Tuning a minibinder against a haloacid dehalogenase-like hydrolase

The target is a haloacid dehalogenase-like hydrolase from Desulfovibrionaceae, possibly a single domain of the full protein.

Target sequence: MILGIDFDNTLVCYDGLFHAAARERGLIPESVPRSKQGVRDYLRAVGREDDFTVLQGYVYGPGIRNASPFPYAVEGIRALLASGAEVCIISHKTRTPILGPRYDLHQAALDWLREQHFFAEGMLTPDRVFLEESKEAKAGRIADMGCTHFVDDLPEFFRLPQFPQDTRRMLFSPQSRNAVSDESWLCFHSWRAICRYCMRHGD

Starting binder, 82 residues: NSSDEESFRRLMRALRRFLRAARRRSSSSSSSSSSSSARRSSSRVAKARFALRVQARRLLRKGGAGVRRLARLIWRLFFSDE

The two are predicted to dock like this:
């Protein structure tokens, strides 16, 4: 098994962080829904979507230090590596934010992976992390690596024409029991479920 | 078969990328390059080496006789200390 894994919203849980960061900056009233989408929808409705884009640069940059891994993500990856699976991280991530301060988003991601023990003994190494500057480059990396399986939270990424047809689509949907899926897709609500599947089919 | 052909293409692409990255690092080392440029060059070599290792190991496990012989040669040349 050659397993590729997305980074944002697949390993990194940003729950509540957009709302908290927007509140700190006086961008939203407290009544706005706590979700990322709630924050974005409010700012768009009041003509401040650029402020949301700047906020996103902060959350993915220095703000990532406040994010936790999804439950069982660290333990699951350790178990998969110990079973002899090849595991790598393949993410679409620009070096700097589109708007606002020019944080090094690649370094922020690598620092977070180290802090959260993804580079501990028996885990990944930095050379297994691929941060691609476009969705097309991400899909090309998945194809070039020969990923047999790819875990991602975004259905629209799996719909890209460049997504390799030989790669099994594993949709990660931790917040929804009614996740949208194509019949050719696998759907998972937890890292424990992902790891259980990979252990059964890892030959 | 078509599975071995695609696996062979991936292996050869990974090999070419690794050799290209290693060549660029060698050229960068012999010139007065910045510390950050040297780190990025070393990182690209390490990533390309990992990608090559993945392809070689896959063929050693599941490749046909011809592609397995090639994968063993690549492993001996670049990964024999692992």
């Amino acid at each position: 098994m050659i397993l590729g894994i997305d980074f944002d919203n697949t390993l990194v849980c940003y729950d509540g962080l957009f709302h908290a960061a927007a509140r700190e900056r006086g961008l939203i009233p407290e009544s706005v829904p706590r979700s990322k989408q709630g924050v974005r929808d409010y700012l768009r409705a009041v003509g401040r979507e650029d402020d949301f884009t700047v906020l996103q640069g902060y959350v993915y940059g220095p703000g990532i230090r406040n994010a936790s891994p999804f439950p069982y993500a660290v333990e699951g990856i350790r178990a998969l590596l110990a079973s002899g699976a090849e595991v790598c991280i393949i993410s679409h991530k620009t070096r700097t934010p589109i708007l606002g301060p020019r944080y090094d988003l690649h370094q922020a991601a690598l620092d977070w992976l180290r802090e959260q023990h993804f580079f501990a003994e028996g885990m990944l190494t930095p050379d297994r992390v691929f941060l691609e500057e476009s969705k097309e480059a991400k899909a090309g990396r998945i194809a070039d690596m020969g990923c047999t399986h790819f875990v991602d939270d975004l259905p629209e990424f799996f719909r890209l024409p460049q997504f390799p047809q030989d790669t099994r689509r594993m949709l990660f949907s931790p917040q929804s029991r009614n996740a949208v899926s194509d019949e050719s897709w696998l759907c998972f609500h937890s890292w424990r479920a992902i790891c259980r599947y990979c252990m059964r089919h890892g030959d | 078969n078509s599975s071995d052909e695609e696996s062979f293409r991936r292996l050869m692409r990974a090999l070419r990328r690794f050799l290209r990255a290693a060549r660029r690092r060698s050229s960068s080392s012999s010139s007065s390059s910045s510390s950050s440029s040297a780190r990025r060059s070393s990182s690209r070599v390490a990533k390309a080496r990992f990608a090559l290792r993945v392809q070689a190991r896959r063929l050693l496990r599941k490749g046909g006789a011809g592609v397995r012989r090639l994968a063993r040669l690549i492993w001996r040349l670049f990964f024999s200390d692992e």

The site combines a hydrophobic patch, formed by the target's strand residues I2, C88 and F130 and helical M145, with the acidic side chains of E86, D127 and D144. Initially, the binder's first helix presented arginines around target D144, while its second lay across the patch. All structures and effects on binding described here were computed, and however plausible, they remain predictions.

1. The first replacement was R13K, in the binder's first helix, where the arginine formed a salt bridge with target D144. The variant ranked better and became the working design. Lysine kept the bridge and also settled against D144, so its slimmer tip may have fitted this spot more closely. Elsewhere, binder K62 lost its hydrogen bond to the backbone of target D203.

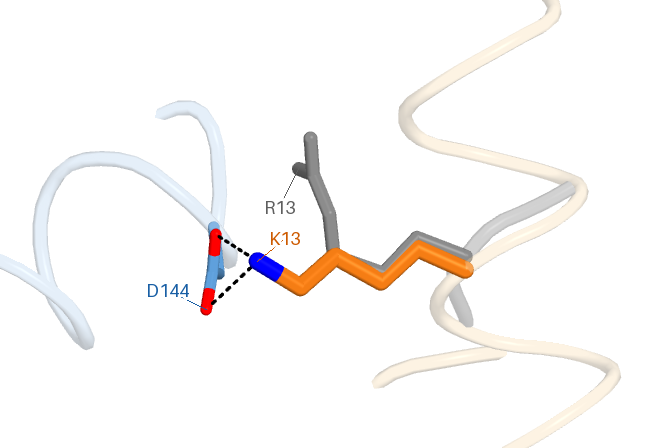
R13K beside target D144, with the old side chain in gray, the new one in orange and target residues in blue. The close-ups each come from a single predicted structure, whose polar contacts are dashed; the text follows the consensus of the predictions, so the two can differ.

2. K13N/R61H altered both that lysine and a second-helix arginine that hydrogen-bonded to the backbone of target G84. The pair was predicted to diminish binding and was dropped. Neither new residue held a lasting contact, although binder R17 now leaned on target D144. Asparagine is short and neutral, making the lost salt bridge a likely cost, but the lost bond to G84 may have mattered too.

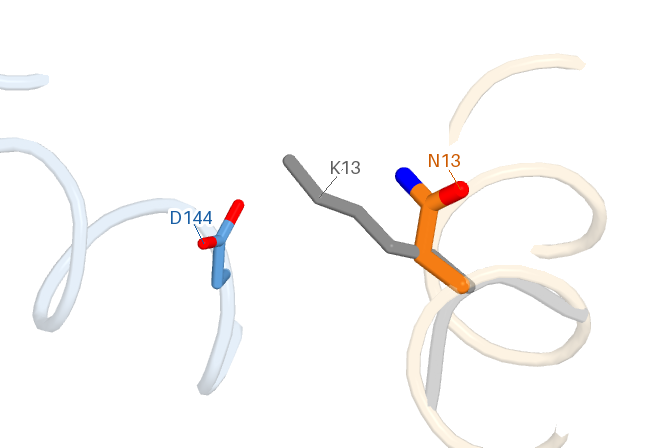
K13N with target D144.

3. R58Q/L59V changed neighbors in the second helix: R58 rested on target I2, while L59 had no consistent partner. The ranking hardly moved, and the working design stayed. Glutamine still lay against I2, suggesting that this contact did not need a charge, and valine remained uninvolved. Binder R10 lost its hydrogen bond to the backbone of target A143.

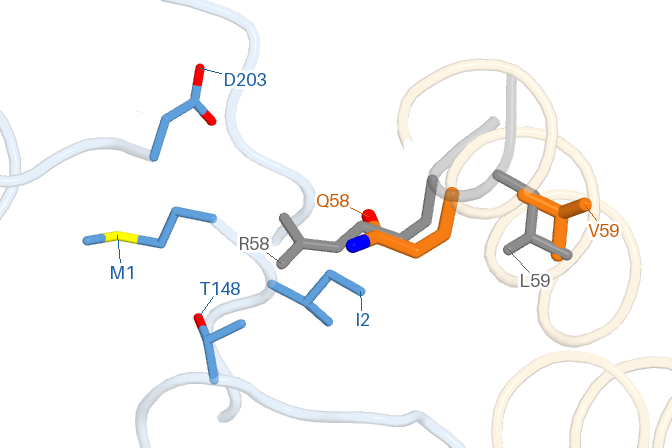
R58Q/L59V with target M1, I2, T148 and D203.

4. K47M replaced a second-helix lysine that lay against target D127 and F130 and hydrogen-bonded to the backbone of V129. This was predicted to destabilize the complex severely, and lysine was retained. The variant could not be placed reliably on the target. Methionine offers similar length without a charge or hydrogen-bond donor, so greasy contact with F130 was probably not enough beside the acidic D127.

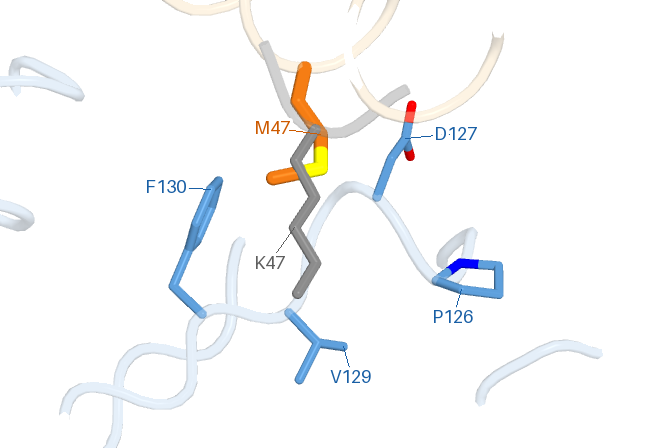
K47M with target P126, D127, V129 and F130.

5. K47R/R58Q revisited the same lysine, together with the arginine resting on target I2. The combination was expected to enhance affinity, and both replacements were carried forward. R47 stayed against D127 and F130 without the bond to V129, Q58 stayed on I2, and binder R10 again lost its bond to A143. Since R58Q had made little difference alongside L59V, R47 was the likelier contributor, perhaps because its broad, positive tip suited acidic and aromatic neighbors. It was not tested alone, however.

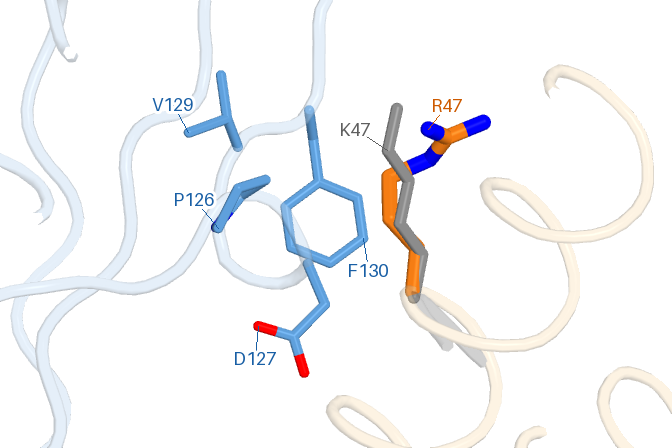
K47R with target P126, D127, V129 and F130.

6. S42E/S43A/A51V changed two second-helix serines with no regular target contact and an alanine that touched target M145. The result was a better predicted binder and took over as the working design. V51 reached F130 as well as M145, while E42 and A43 stayed clear of the target. Binder Q55 gained a hydrogen bond to the backbone of target D144, and binder F50 lost contact with D127. Valine plausibly filled the hydrophobic patch more fully, though the other replacements, which favor a helix more than serine does, may have contributed.

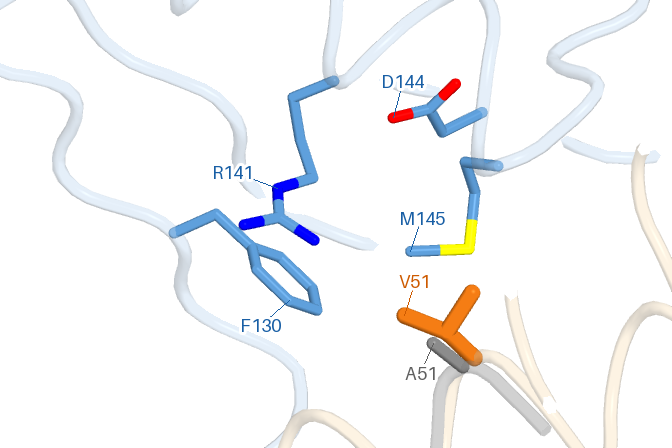
A51V with target F130, R141, D144 and M145.

7. S41A replaced another second-helix serine that did not engage the target. Predicted binding was essentially unchanged, so serine stayed. Alanine made no contact either, and any extra helix preference brought no visible benefit.

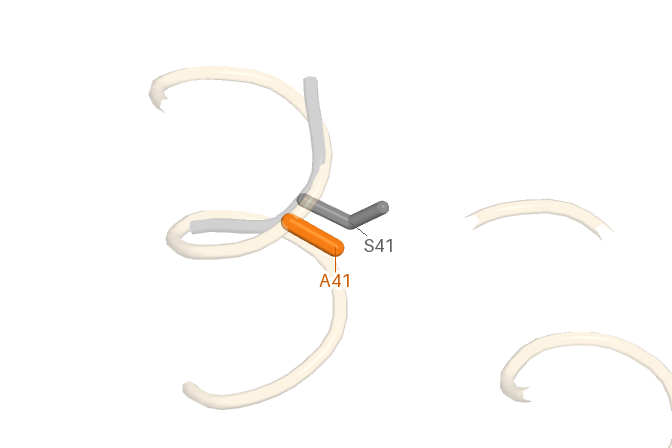
S41A, with no target residue near enough to draw.

8. R25L/F78Y involved the first and third helices, at positions with no persistent target partner. The variant ranked level with the working design and was not kept. Both new residues remained outside the interface, which probably explains why removing a charge and adding a hydroxyl mattered so little.

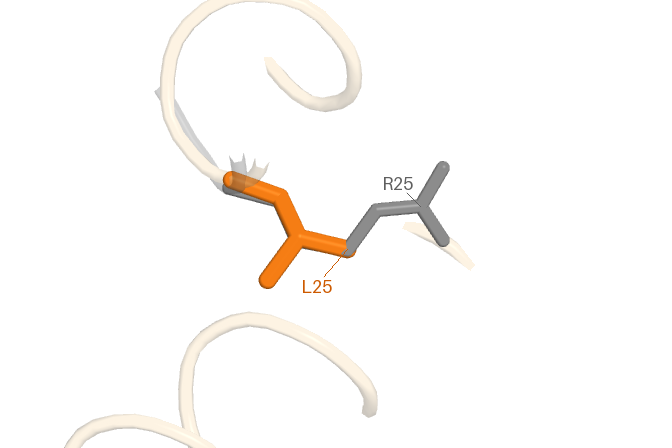
R25L, with no target residue in range.

9. In R10E/A46G/R53W, the outgoing R10 lay against target D144 and G146, A46 grazed D127, and R53 by now sat near the like-charged R128. Affinity was expected to fall sharply, and the set was discarded. No dependable binding arrangement emerged. Glutamate could have been repelled by D144, glycine could have loosened the second helix, and tryptophan could have crowded the interface, but these possibilities could not be separated.

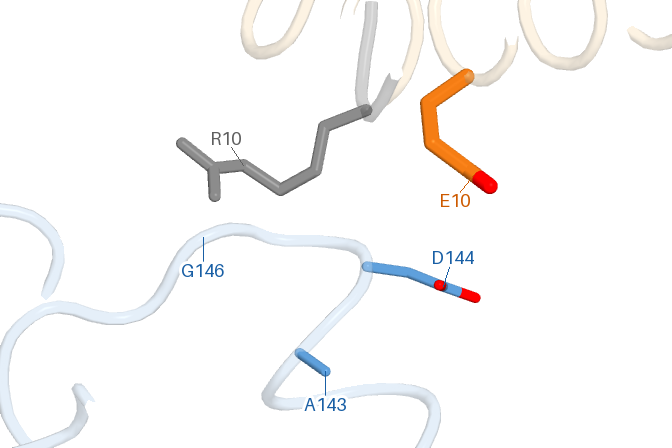
R10E with target A143, D144 and G146.

10. R17H/V54K changed a first-helix arginine, salt-bridged to target D144 and close to R141, and a second-helix valine nestled among target I2, E86 and M145. This was a much poorer predicted binder, and the working design stood. Its position on the target was uncertain. The shorter, mostly neutral histidine would likely forfeit the bridge, while lysine would push a charge into largely hydrophobic surroundings, despite the nearby E86. Either could have been responsible.

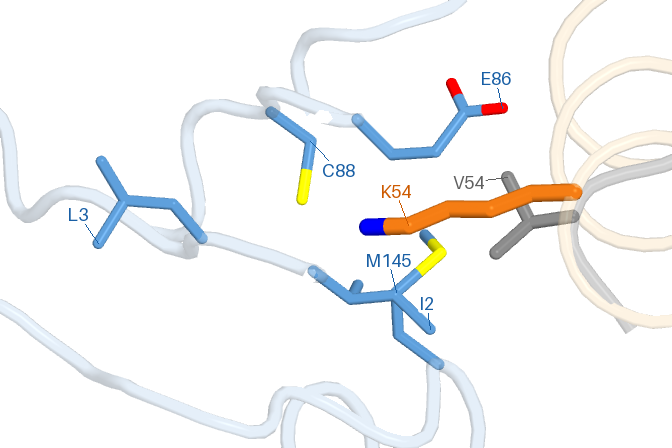
V54K, laid onto the earlier design's pose, with target I2, L3, E86, C88 and M145.

11. S37V fell in the serine-rich part of the second helix, where S37 made no sustained target contact. It had no appreciable effect on the ranking and was left out. Valine found no partner either, so the added hydrophobic surface apparently had nothing on the target to cover.

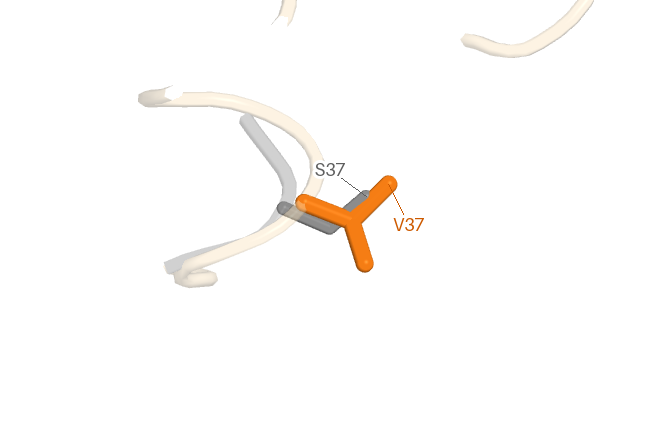
S37V, with no target residue close enough to show.

12. R47Y/K62N replaced the arginine against target D127 and F130 and a second-helix lysine that only brushed D203. The pair was predicted to diminish binding greatly and was set aside. The model gave no trustworthy placement. Given the slight contact at 62 and the earlier result with methionine, losing the positive charge at 47 was the more likely cause, although the replacements came together.

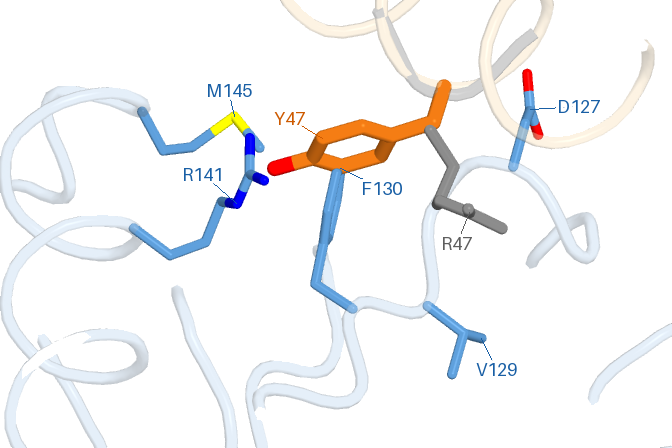
R47Y, laid onto the earlier design's pose, with target D127, V129, F130, R141 and M145.

13. A46L/R57K changed the alanine at the fringe of target D127 and a second-helix arginine salt-bridged to target E86. Expected affinity stayed about the same, and neither replacement was adopted. Leucine still only skimmed D127, and lysine preserved the bridge, suggesting that either basic side chain could serve E86.

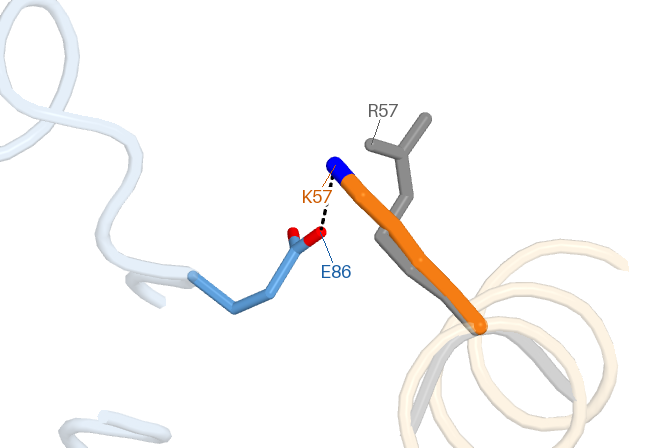
R57K with target E86.

14. S7A/S27E/S37V replaced two serines in the first helix and one in the second, none in regular contact with the target. The predicted complex was neither stabilized nor destabilized, and the serines remained. The new side chains also stayed off the interface, consistent with the earlier indifference at 37.

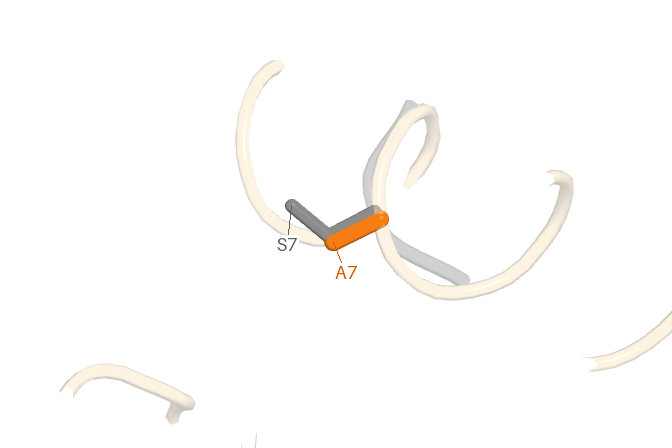
S7A, with no target residue near enough to include.

15. S27E was then tried alone, on the same uninvolved first-helix serine. It ranked much like the working design, which was retained. Glutamate picked up no contact, so its negative charge was presumably too remote from the site to matter.

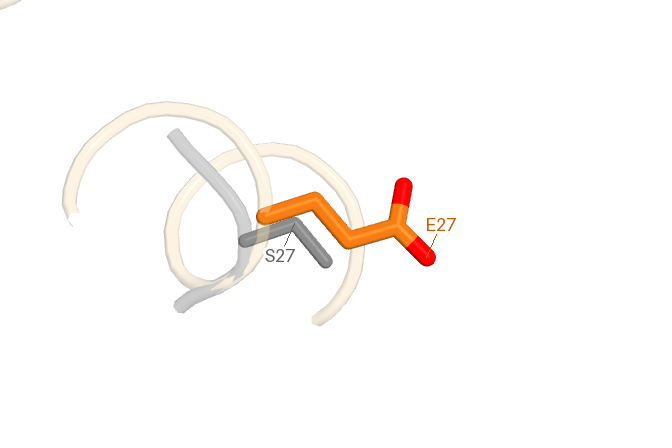
S27E, with no target residue within range.

16. F50I/V54Y altered the middle of the second helix, where F50 lay against target C88, R128, F130 and M145, and V54 against I2, E86 and M145. The variant ranked far worse and was rejected. No convincing bound position was found. Isoleucine may have left the ring's space underfilled, while tyrosine may have been too large for the valine's, though neither was tested separately.

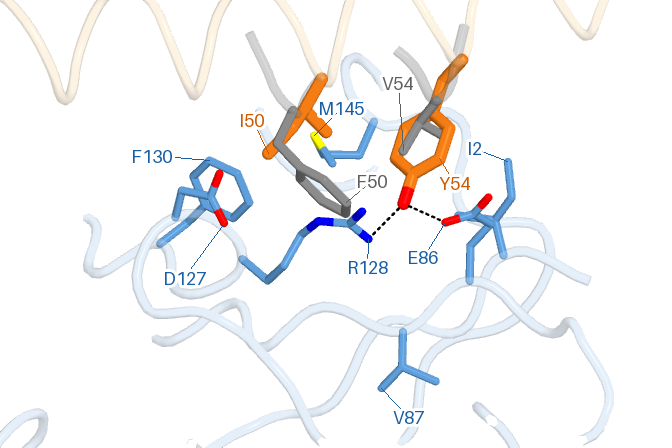
F50I/V54Y with target I2, E86, V87, D127, R128, F130 and M145.

17. R10N/R47H replaced the arginine beside target D144 and G146 and the one against D127 and F130. The pair was expected to reduce affinity substantially and was not kept. N10 lost its hold on the target, and binder K13 no longer nestled against D144. H47 kept both contacts and restored the hydrogen bond to the V129 backbone, so that bond was not enough to rescue the variant. Losing positive charge near two aspartates was a plausible cause, with the share of each replacement unknown.

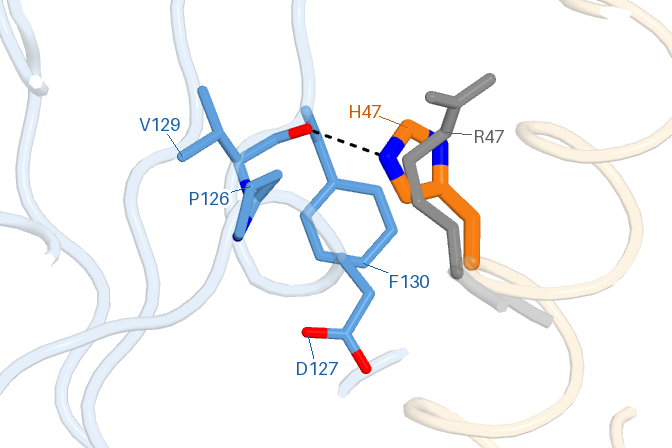
R10N/R47H is represented by R47H, with target P126, D127, V129 and F130.

The best design overall came from step 6 and carried R13K/S42E/S43A/K47R/A51V/R58Q. It ranked far better than the start, with a confidently predicted interface.

Final binder: NSSDEESFRRLMKALRRFLRAARRRSSSSSSSSSSSSARRSEARVARARFVLRVQARQLLRKGGAGVRRLARLIWRLFFSDE

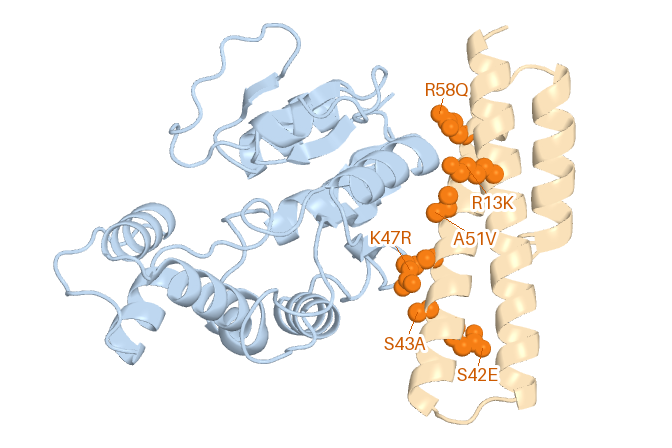
The final complex, with the target in pale blue, the binder in pale orange and the side chains that differ from the start as orange spheres.

For this target, the predictions favored a snug hydrophobic center flanked by positive charge. Binder F50, V51 and V54 covered the target's I2, C88, F130 and M145, pointing to an aromatic ring at 50 and compact nonpolar side chains at 51 and 54, with Q55 hydrogen-bonding to the backbone of target D144 and M145. Around them, the best-ranked arrangement had R10, K13 and R17 near target D144, a long basic residue at 47 beside D127 and F130, and arginine or lysine at 57 for E86. The predictions argued against removing the charge at 47 and, on the evidence of combined replacements only, against neutralizing or reversing the charges near D144, shrinking F50, or putting a bulky or charged residue at 54. Replacements confined to positions away from the interface offered no predicted gain.